The target is DNA gyrase subunit A from Micrococcaceae, possibly a single domain of it.

Target sequence: MDEDERHARDELATLEALLQAMDRRDEMFRVVDDSETVDEAIRRVGQLLGIGAVSSRAVIDLQVRRFTGGQRRAMASRAGELRSMLLDAR

Starting minibinder: PTKEELRNEAVDEAQDGGVALALKFEEEGLLSKEDEDALFEMSKSLNKAFYENPGLPISDVIKMVKKEILKLIKFPKIKKAAKEVFDELIKKYS

In silico complex, binder last:
């Protein structure tokens, strides 16, 4: 029970970070373009989006094909399912 | 869905699964840099393996990558968790 809830919470956090990056992609790419190294980009994207280093690294590793409308909607749908599951567990 | 779509789905699931594990073990204070790198490599290795092995069944490619990634992970609890992610993917795409 608690282990399943913790896993769902971490998966949701992952998806929310990716979705936020997609919503703010112009800002994110400006920050990346101004960065000299990948490590710098991870730090600065994390600051931009208000997310931790692991989540920011996941954002930096996004493949561009995941930005399509269909892929983004599938992520949003999965995030909604996880939110519903976590609310029911309360 | 096409074979290409299934491969991409598997890569995306491996990425999201690996990141979720990295978050979990970072929160627990158990995530070394080496193991973090291995978890982020799951999807990259899988994507490359699909490209290099276009004729193999999807589940067979996942099995190859599972073996490769598990050798990179040092902490036993993380290795076990990563194995479970790969085993679920293998079952799904069998």
């Amino acid at each position: 029970m608690d282990e399943d809830e913790r896993h769902a919470r971490d998966e949701l956090a992952t998806l929310e970070a990716l979705l936020q990056a997609m919503d703010r992609r112009d800002e994110m790419f400006r920050v990346v373009d101004d960065s000299e190294t990948v490590d710098e980009a991870i730090r600065r994207v994390g600051q931009l989006l208000g997310i931790g280093a692991v989540s920011s690294r996941a954002v930096i590793d996004l493949q561009v094909r995941r930005f399509t409308g269909g892929q983004r909607r599938a992520m949003a749908s999965r995030a909604g399912e996880l939110r519903s599951m976590l609310l029911d567990a309360r | 869905p096409t074979k290409e779509e299934l491969r991409n789905e598997a890569v995306d699931e491996a990425q999201d699964g690996g990141v979720a594990l990295a978050l979990k073990f970072e929160e627990e204070g158990l995530l070394s840099k080496e193991d973090e790198d291995a978890l982020f490599e799951m999807s990259k290795s899988l994507n490359k393996a699909f490209y290099e092995n276009p004729g193999l069944p999807i589940s067979d490619v996942i099995k190859m990558v599972k073996k490769e990634i598990l050798k990179l992970i040092k902490f036993p609890k993380i290795k076990k968790a990563a194995k479970e992610v790969f085993d679920e993917l293998i079952k799904k795409y069998s």

Every structure and outcome here is a computed prediction, and none has been confirmed by experiment.

Q: The binder's D37 and K44 form salt bridges with the target's R57 and D61, respectively. How does D37E+K44R affect the thermodynamic favourability of binding?

A: It is predicted to go down. E37 only grazes R57, while R44 keeps the bridge to D61 but sits near the like charge of R57. Either substitution could be responsible. The starting design remains the incumbent, the best so far.

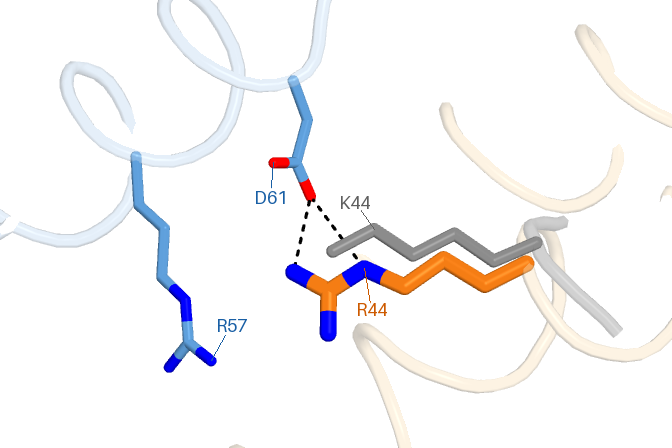
K44R beside the target's R57 and D61, with the old side chain gray, the new one orange and target residues blue. Here and below, any dashes link polar atoms that lie close in one sampled model; only those that persist from model to model count as bonds in the text.

Q: The binder's D12 forms salt bridges with the target's R65 and R66, and its E36 with the target's R57. Would D12Q+E36W bind less well than the incumbent?

A: Yes, far less well in the prediction. Q12 hydrogen-bonds to R66, and W36 rests against the target's A53, V54 and R57. The added packing may not repay the lost charge pairs.

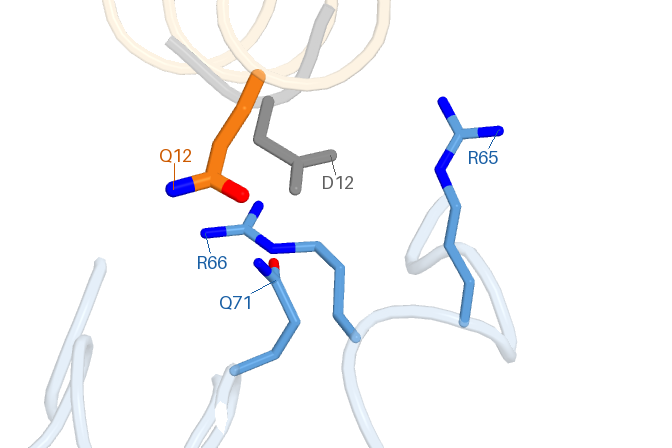
D12Q with the target's R65, R66 and Q71.

Q: Does D12E+K44N, which alters the binder's partners for the target's R65, R66 and D61, favour binding or disfavour it?

A: The model strongly disfavours it. E12 still lies against R66 but forms no salt bridge, and N44 has no lasting contact. Keeping a charge does not guarantee keeping its pairing, though the two losses cannot be weighed separately.

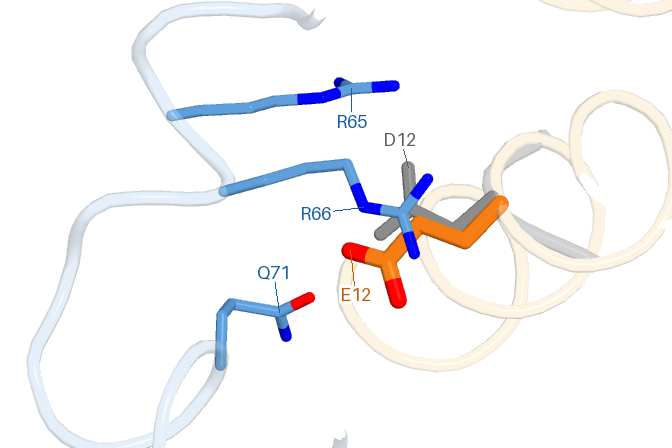
D12E with the target's R65, R66 and Q71.

Q: What does D37E alone, lengthening a binder acid paired with the target's R57, do to the favourability of binding?

A: The computed favourability falls. The bridge survives, and the binder's K44 now sits near R57. Perhaps the shorter aspartate suits the spacing better. This substitution could account for the first step's decline without K44R.

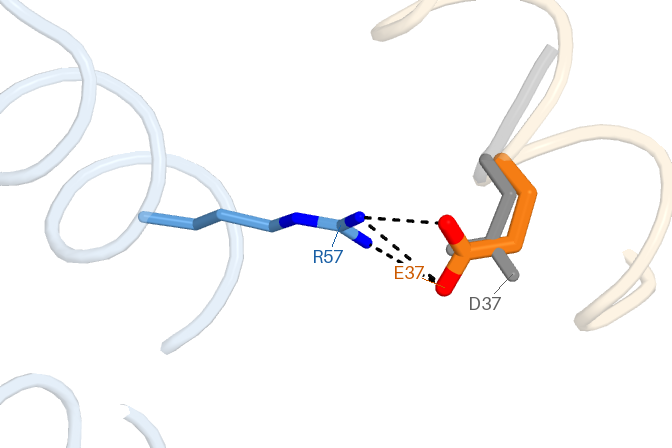
D37E beside the target's R57.

Q: The binder's D12 pairs with the target's R65 and R66, while its K24 pairs with the target's E3, close to R6. Would D12N+K24R bind less well than the incumbent?

A: No, it is predicted to bind better, and it becomes the incumbent. N12 packs against R66 and hydrogen-bonds to the target's R65 and Q71. R24 keeps the E3 bridge and adds packing against R6. Either may supply the gain, but position 12 evidently can do without a charge.

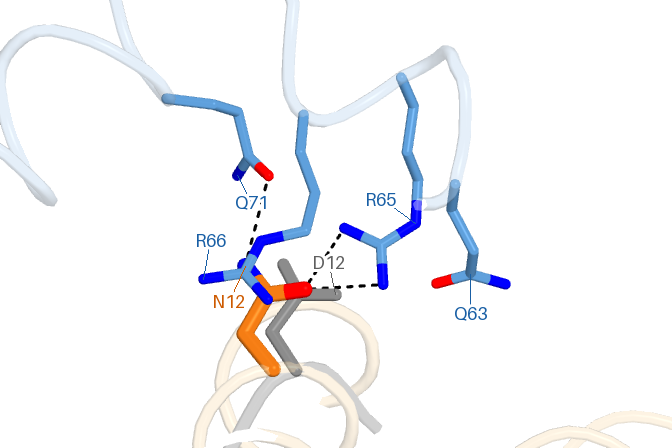
D12N among the target's Q63, R65, R66 and Q71.

Q: The binder's D16 and E28 form salt bridges with the target's R66 and R6, respectively. Does D16K+E28K favour binding or disfavour it?

A: It disfavours predicted binding by a wide margin. K16 finds a new partner in the target's E11 but approaches the target's positive R78, and K28 makes no stable contact. Giving up both arginine pairings probably costs more than the new bridge returns.

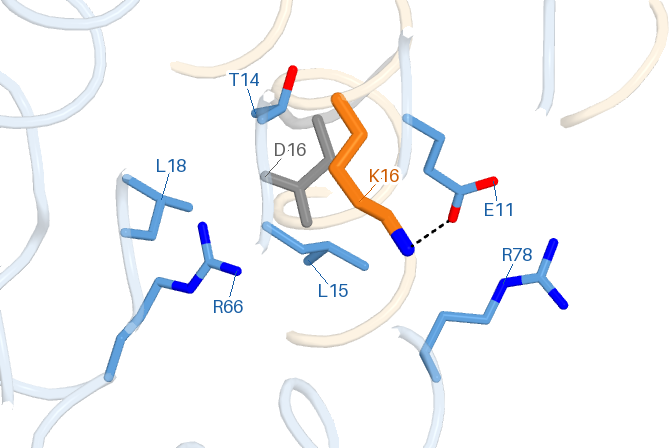
D16K with the target's E11, T14, L15, L18, R66 and R78.

Q: The binder's F40 lies against the target's V54, R57 and A58. How does F40Y affect the favourability of binding?

A: It drops sharply in the model. Y40 still packs against R57 and A58, but now meets V54 through a backbone hydrogen bond. A hydroxyl is costly to strip of water, and this largely nonpolar spot seems to prefer the plain ring.

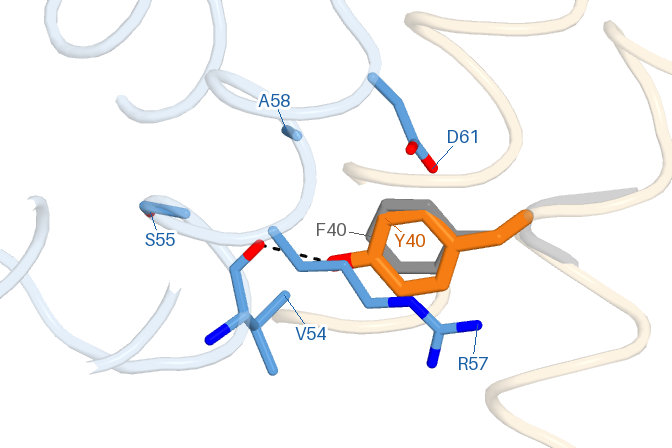
F40Y with the target's V54, S55, R57, A58 and D61.

Q: The binder's Q15 hydrogen-bonds to the target's R66 and to the backbone of its D61. Would Q15F bind less well than the incumbent?

A: No, it is expected to bind better, and F15 is carried forward. The ring settles against the target's L18, A58, D61 and L62. Covering this mostly hydrophobic patch is probably worth more than glutamine's hydrogen bonds, which compete with water.

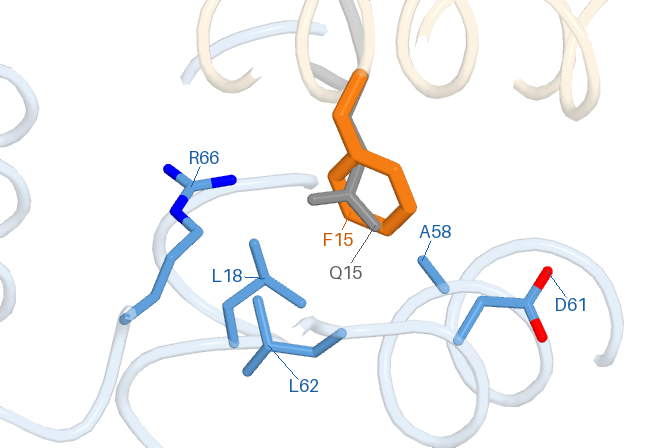
Q15F with the target's L18, A58, D61, L62 and R66.

Q: The binder's A22 just brushes the target's V54, and its E36 packs and pairs with the target's R57. Does A22P+E36K favour binding or disfavour it?

A: It is heavily disfavoured in the prediction, which cannot place the binder reliably, so new contacts are unknown. Proline may disrupt the binder's first helix, and lysine would set a positive charge beside R57. Either could suffice.

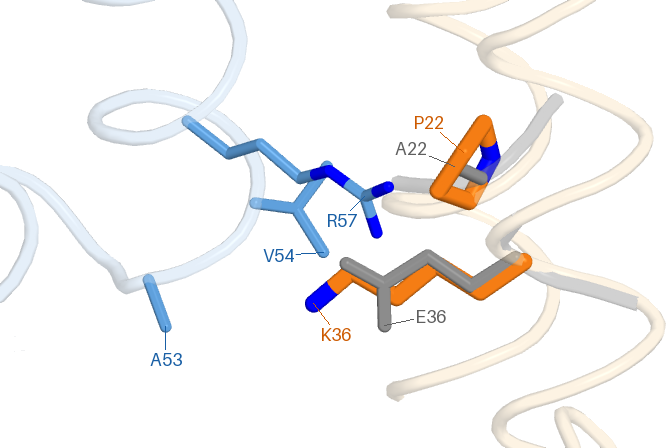
A22P+E36K laid onto the earlier design's pose, near the target's A53, V54 and R57.

Q: In the incumbent, the binder's N12 packs against the target's R66 and hydrogen-bonds to its Q71. How does N12Q affect the favourability of binding?

A: The modelled favourability goes down. Q12 keeps both contacts, but the binder's F15 leaves the target's L18, and the binder's R24 trades the target's E3 for D10. The longer side chain may nudge the helix out of position.

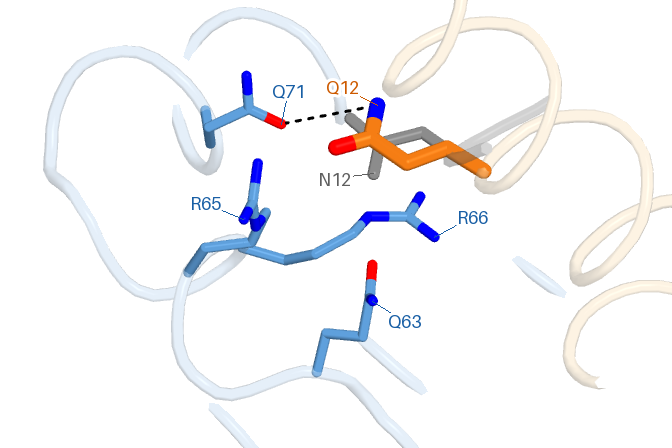
N12Q among the target's Q63, R65, R66 and Q71.

Q: The binder's E9 has no lasting contact with the target, and its L23 rests on the target's V54. Would E9R+L23F bind less well than the incumbent?

A: Yes, less well by prediction. The binder's R9 also finds no partner. F23 lies against the target's D10 and A13 instead of V54, and the binder's F15 loses the target's L18. The ring may be too bulky, although an effect of the charge reversal cannot be excluded.

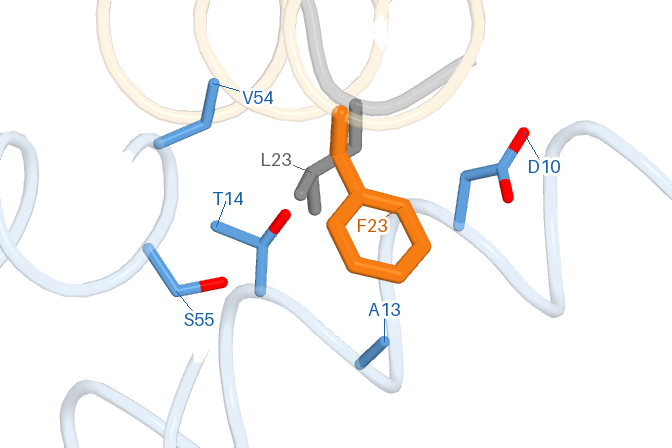
L23F with the target's D10, A13, T14, V54 and S55.

Q: The binder's N12 touches the target's R66 and Q71, and its E27 sits near the like-charged D10 of the target. Does N12Q+E27D favour binding or disfavour it?

A: The calculation disfavours it. Q12 holds the same contacts, and D27 pairs with the target's R6, but the binder's E28 loses that same partner. The binder's F15 again parts from the target's L18, as with N12Q alone, so the glutamine may be enough to explain the result.

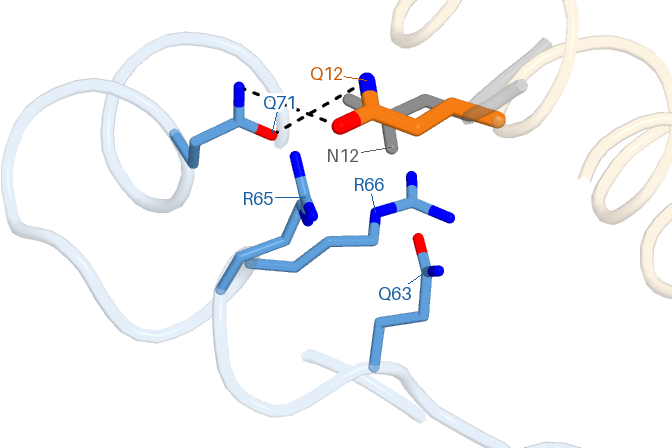
N12Q, as part of N12Q+E27D, with the target's Q63, R65, R66 and Q71.

Q: How does E27W, replacing that binder acid near the target's D10, affect the favourability of binding?

A: It is predicted to be essentially unchanged, and the incumbent stays. The like-charge contact disappears, but W27 finds no stable partner. Any repulsion there was probably mild.

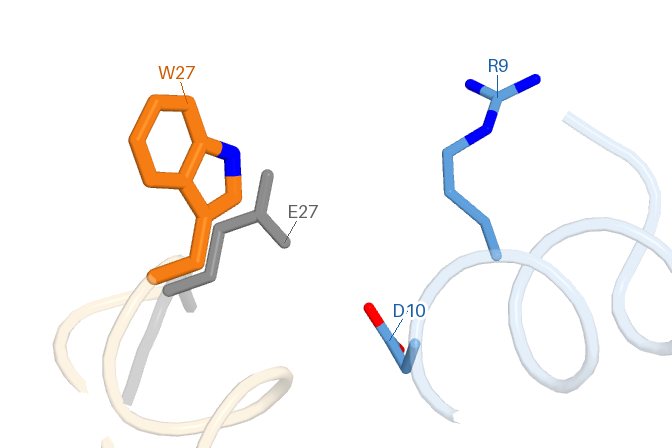
E27W near the target's R9 and D10.

Q: The binder's L21 makes no consistent contact with the target, and its E26 lies against the target's V54. Would L21I+E26M bind less well than the incumbent?

A: Yes, its predicted binding is much weaker. I21 stays clear of the target and M26 still touches V54. The binder's E28 loses its bridge to the target's R6, but the contacts do not explain so large a fall.

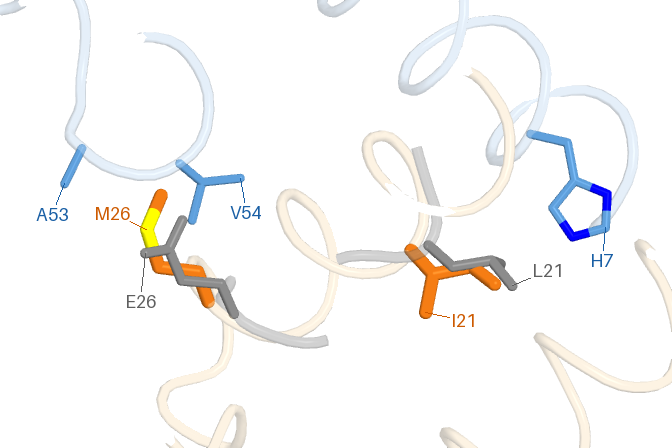
L21I+E26M near the target's H7, A53 and V54.

Q: The binder's G17, in its first helix, has no lasting contact with the target. Does G17N favour binding or disfavour it?

A: The prediction favours it, and it joins the incumbent. N17 packs against the target's H7 and hydrogen-bonds to it. The binder's L21 now touches H7 too, and its A20 reaches the target's E11. The side chain likely fills unused space, and replacing flexible glycine may also steady the helix.

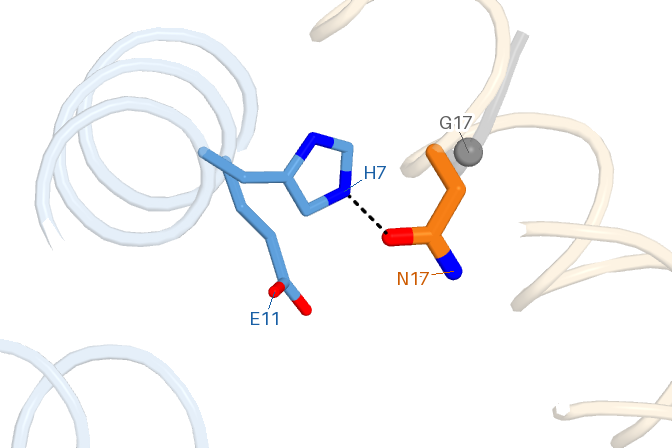
G17N beside the target's H7 and E11.

Q: The binder's D16 forms a salt bridge with the target's R66. How does D16F affect the favourability of binding?

A: The computed favourability falls steeply. F16 packs against the target's T14, L15 and L18, but the bridge is gone, the binder's F15 loses L18, and its A20 leaves the target's D10 and E11. Both replacements tried at position 16 abandon R66, which suggests that this pairing matters more than the new packing.

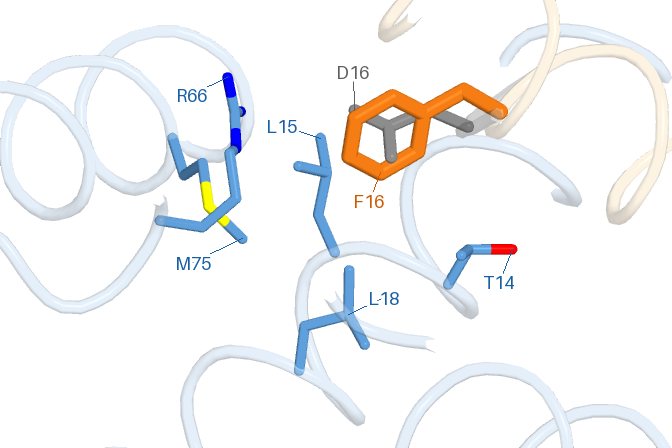
D16F with the target's T14, L15, L18, R66 and M75.

The best design overall carries D12N+Q15F+G17N+K24R. It has a confidently modelled interface and is predicted to bind far better than the starting design.

Final sequence: PTKEELRNEAVNEAFDNGVALALRFEEEGLLSKEDEDALFEMSKSLNKAFYENPGLPISDVIKMVKKEILKLIKFPKIKKAAKEVFDELIKKYS

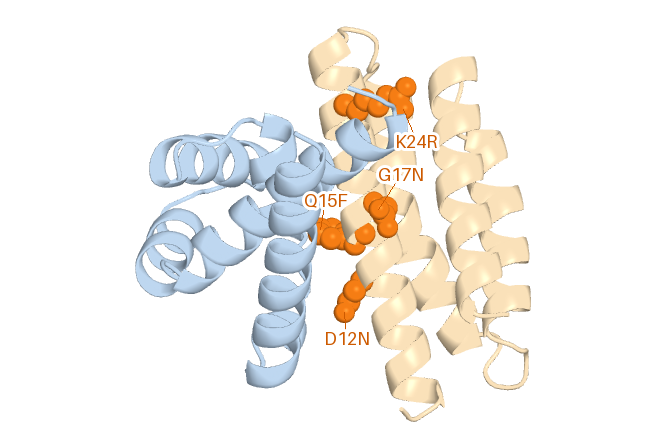
The final complex, with the target pale blue, the binder pale orange and side chains that differ from the start as orange spheres.

Against this target, the predictions favour a nonpolar centre ringed by well-spaced polar partners. In the centre, the binder's F15 covers the target's L18 and A58, its F40 covers V54, R57 and A58, and its V19 and L23 extend the packing. Asparagine suits binder position 17, facing the target's H7, and outperforms glutamine at position 12, facing R66 and Q71. Arginine at binder position 24 pairs with the target's E3, though its own benefit is not isolated.

The target's arginines appear to want acids, most clearly the binder's D16 for R66 and D37 for R57. The binder's E36 and E28, paired with the target's R57 and R6, and its K44, paired with D61, also look worth keeping, although they are changed only alongside other residues. The predictions argue against longer side chains at binder positions 12 and 37, a ring at 16 and a hydroxyl at 40. Less directly, they warn against a ring at 23, proline within the first helix, and lysines in place of the acids that face the target's arginines.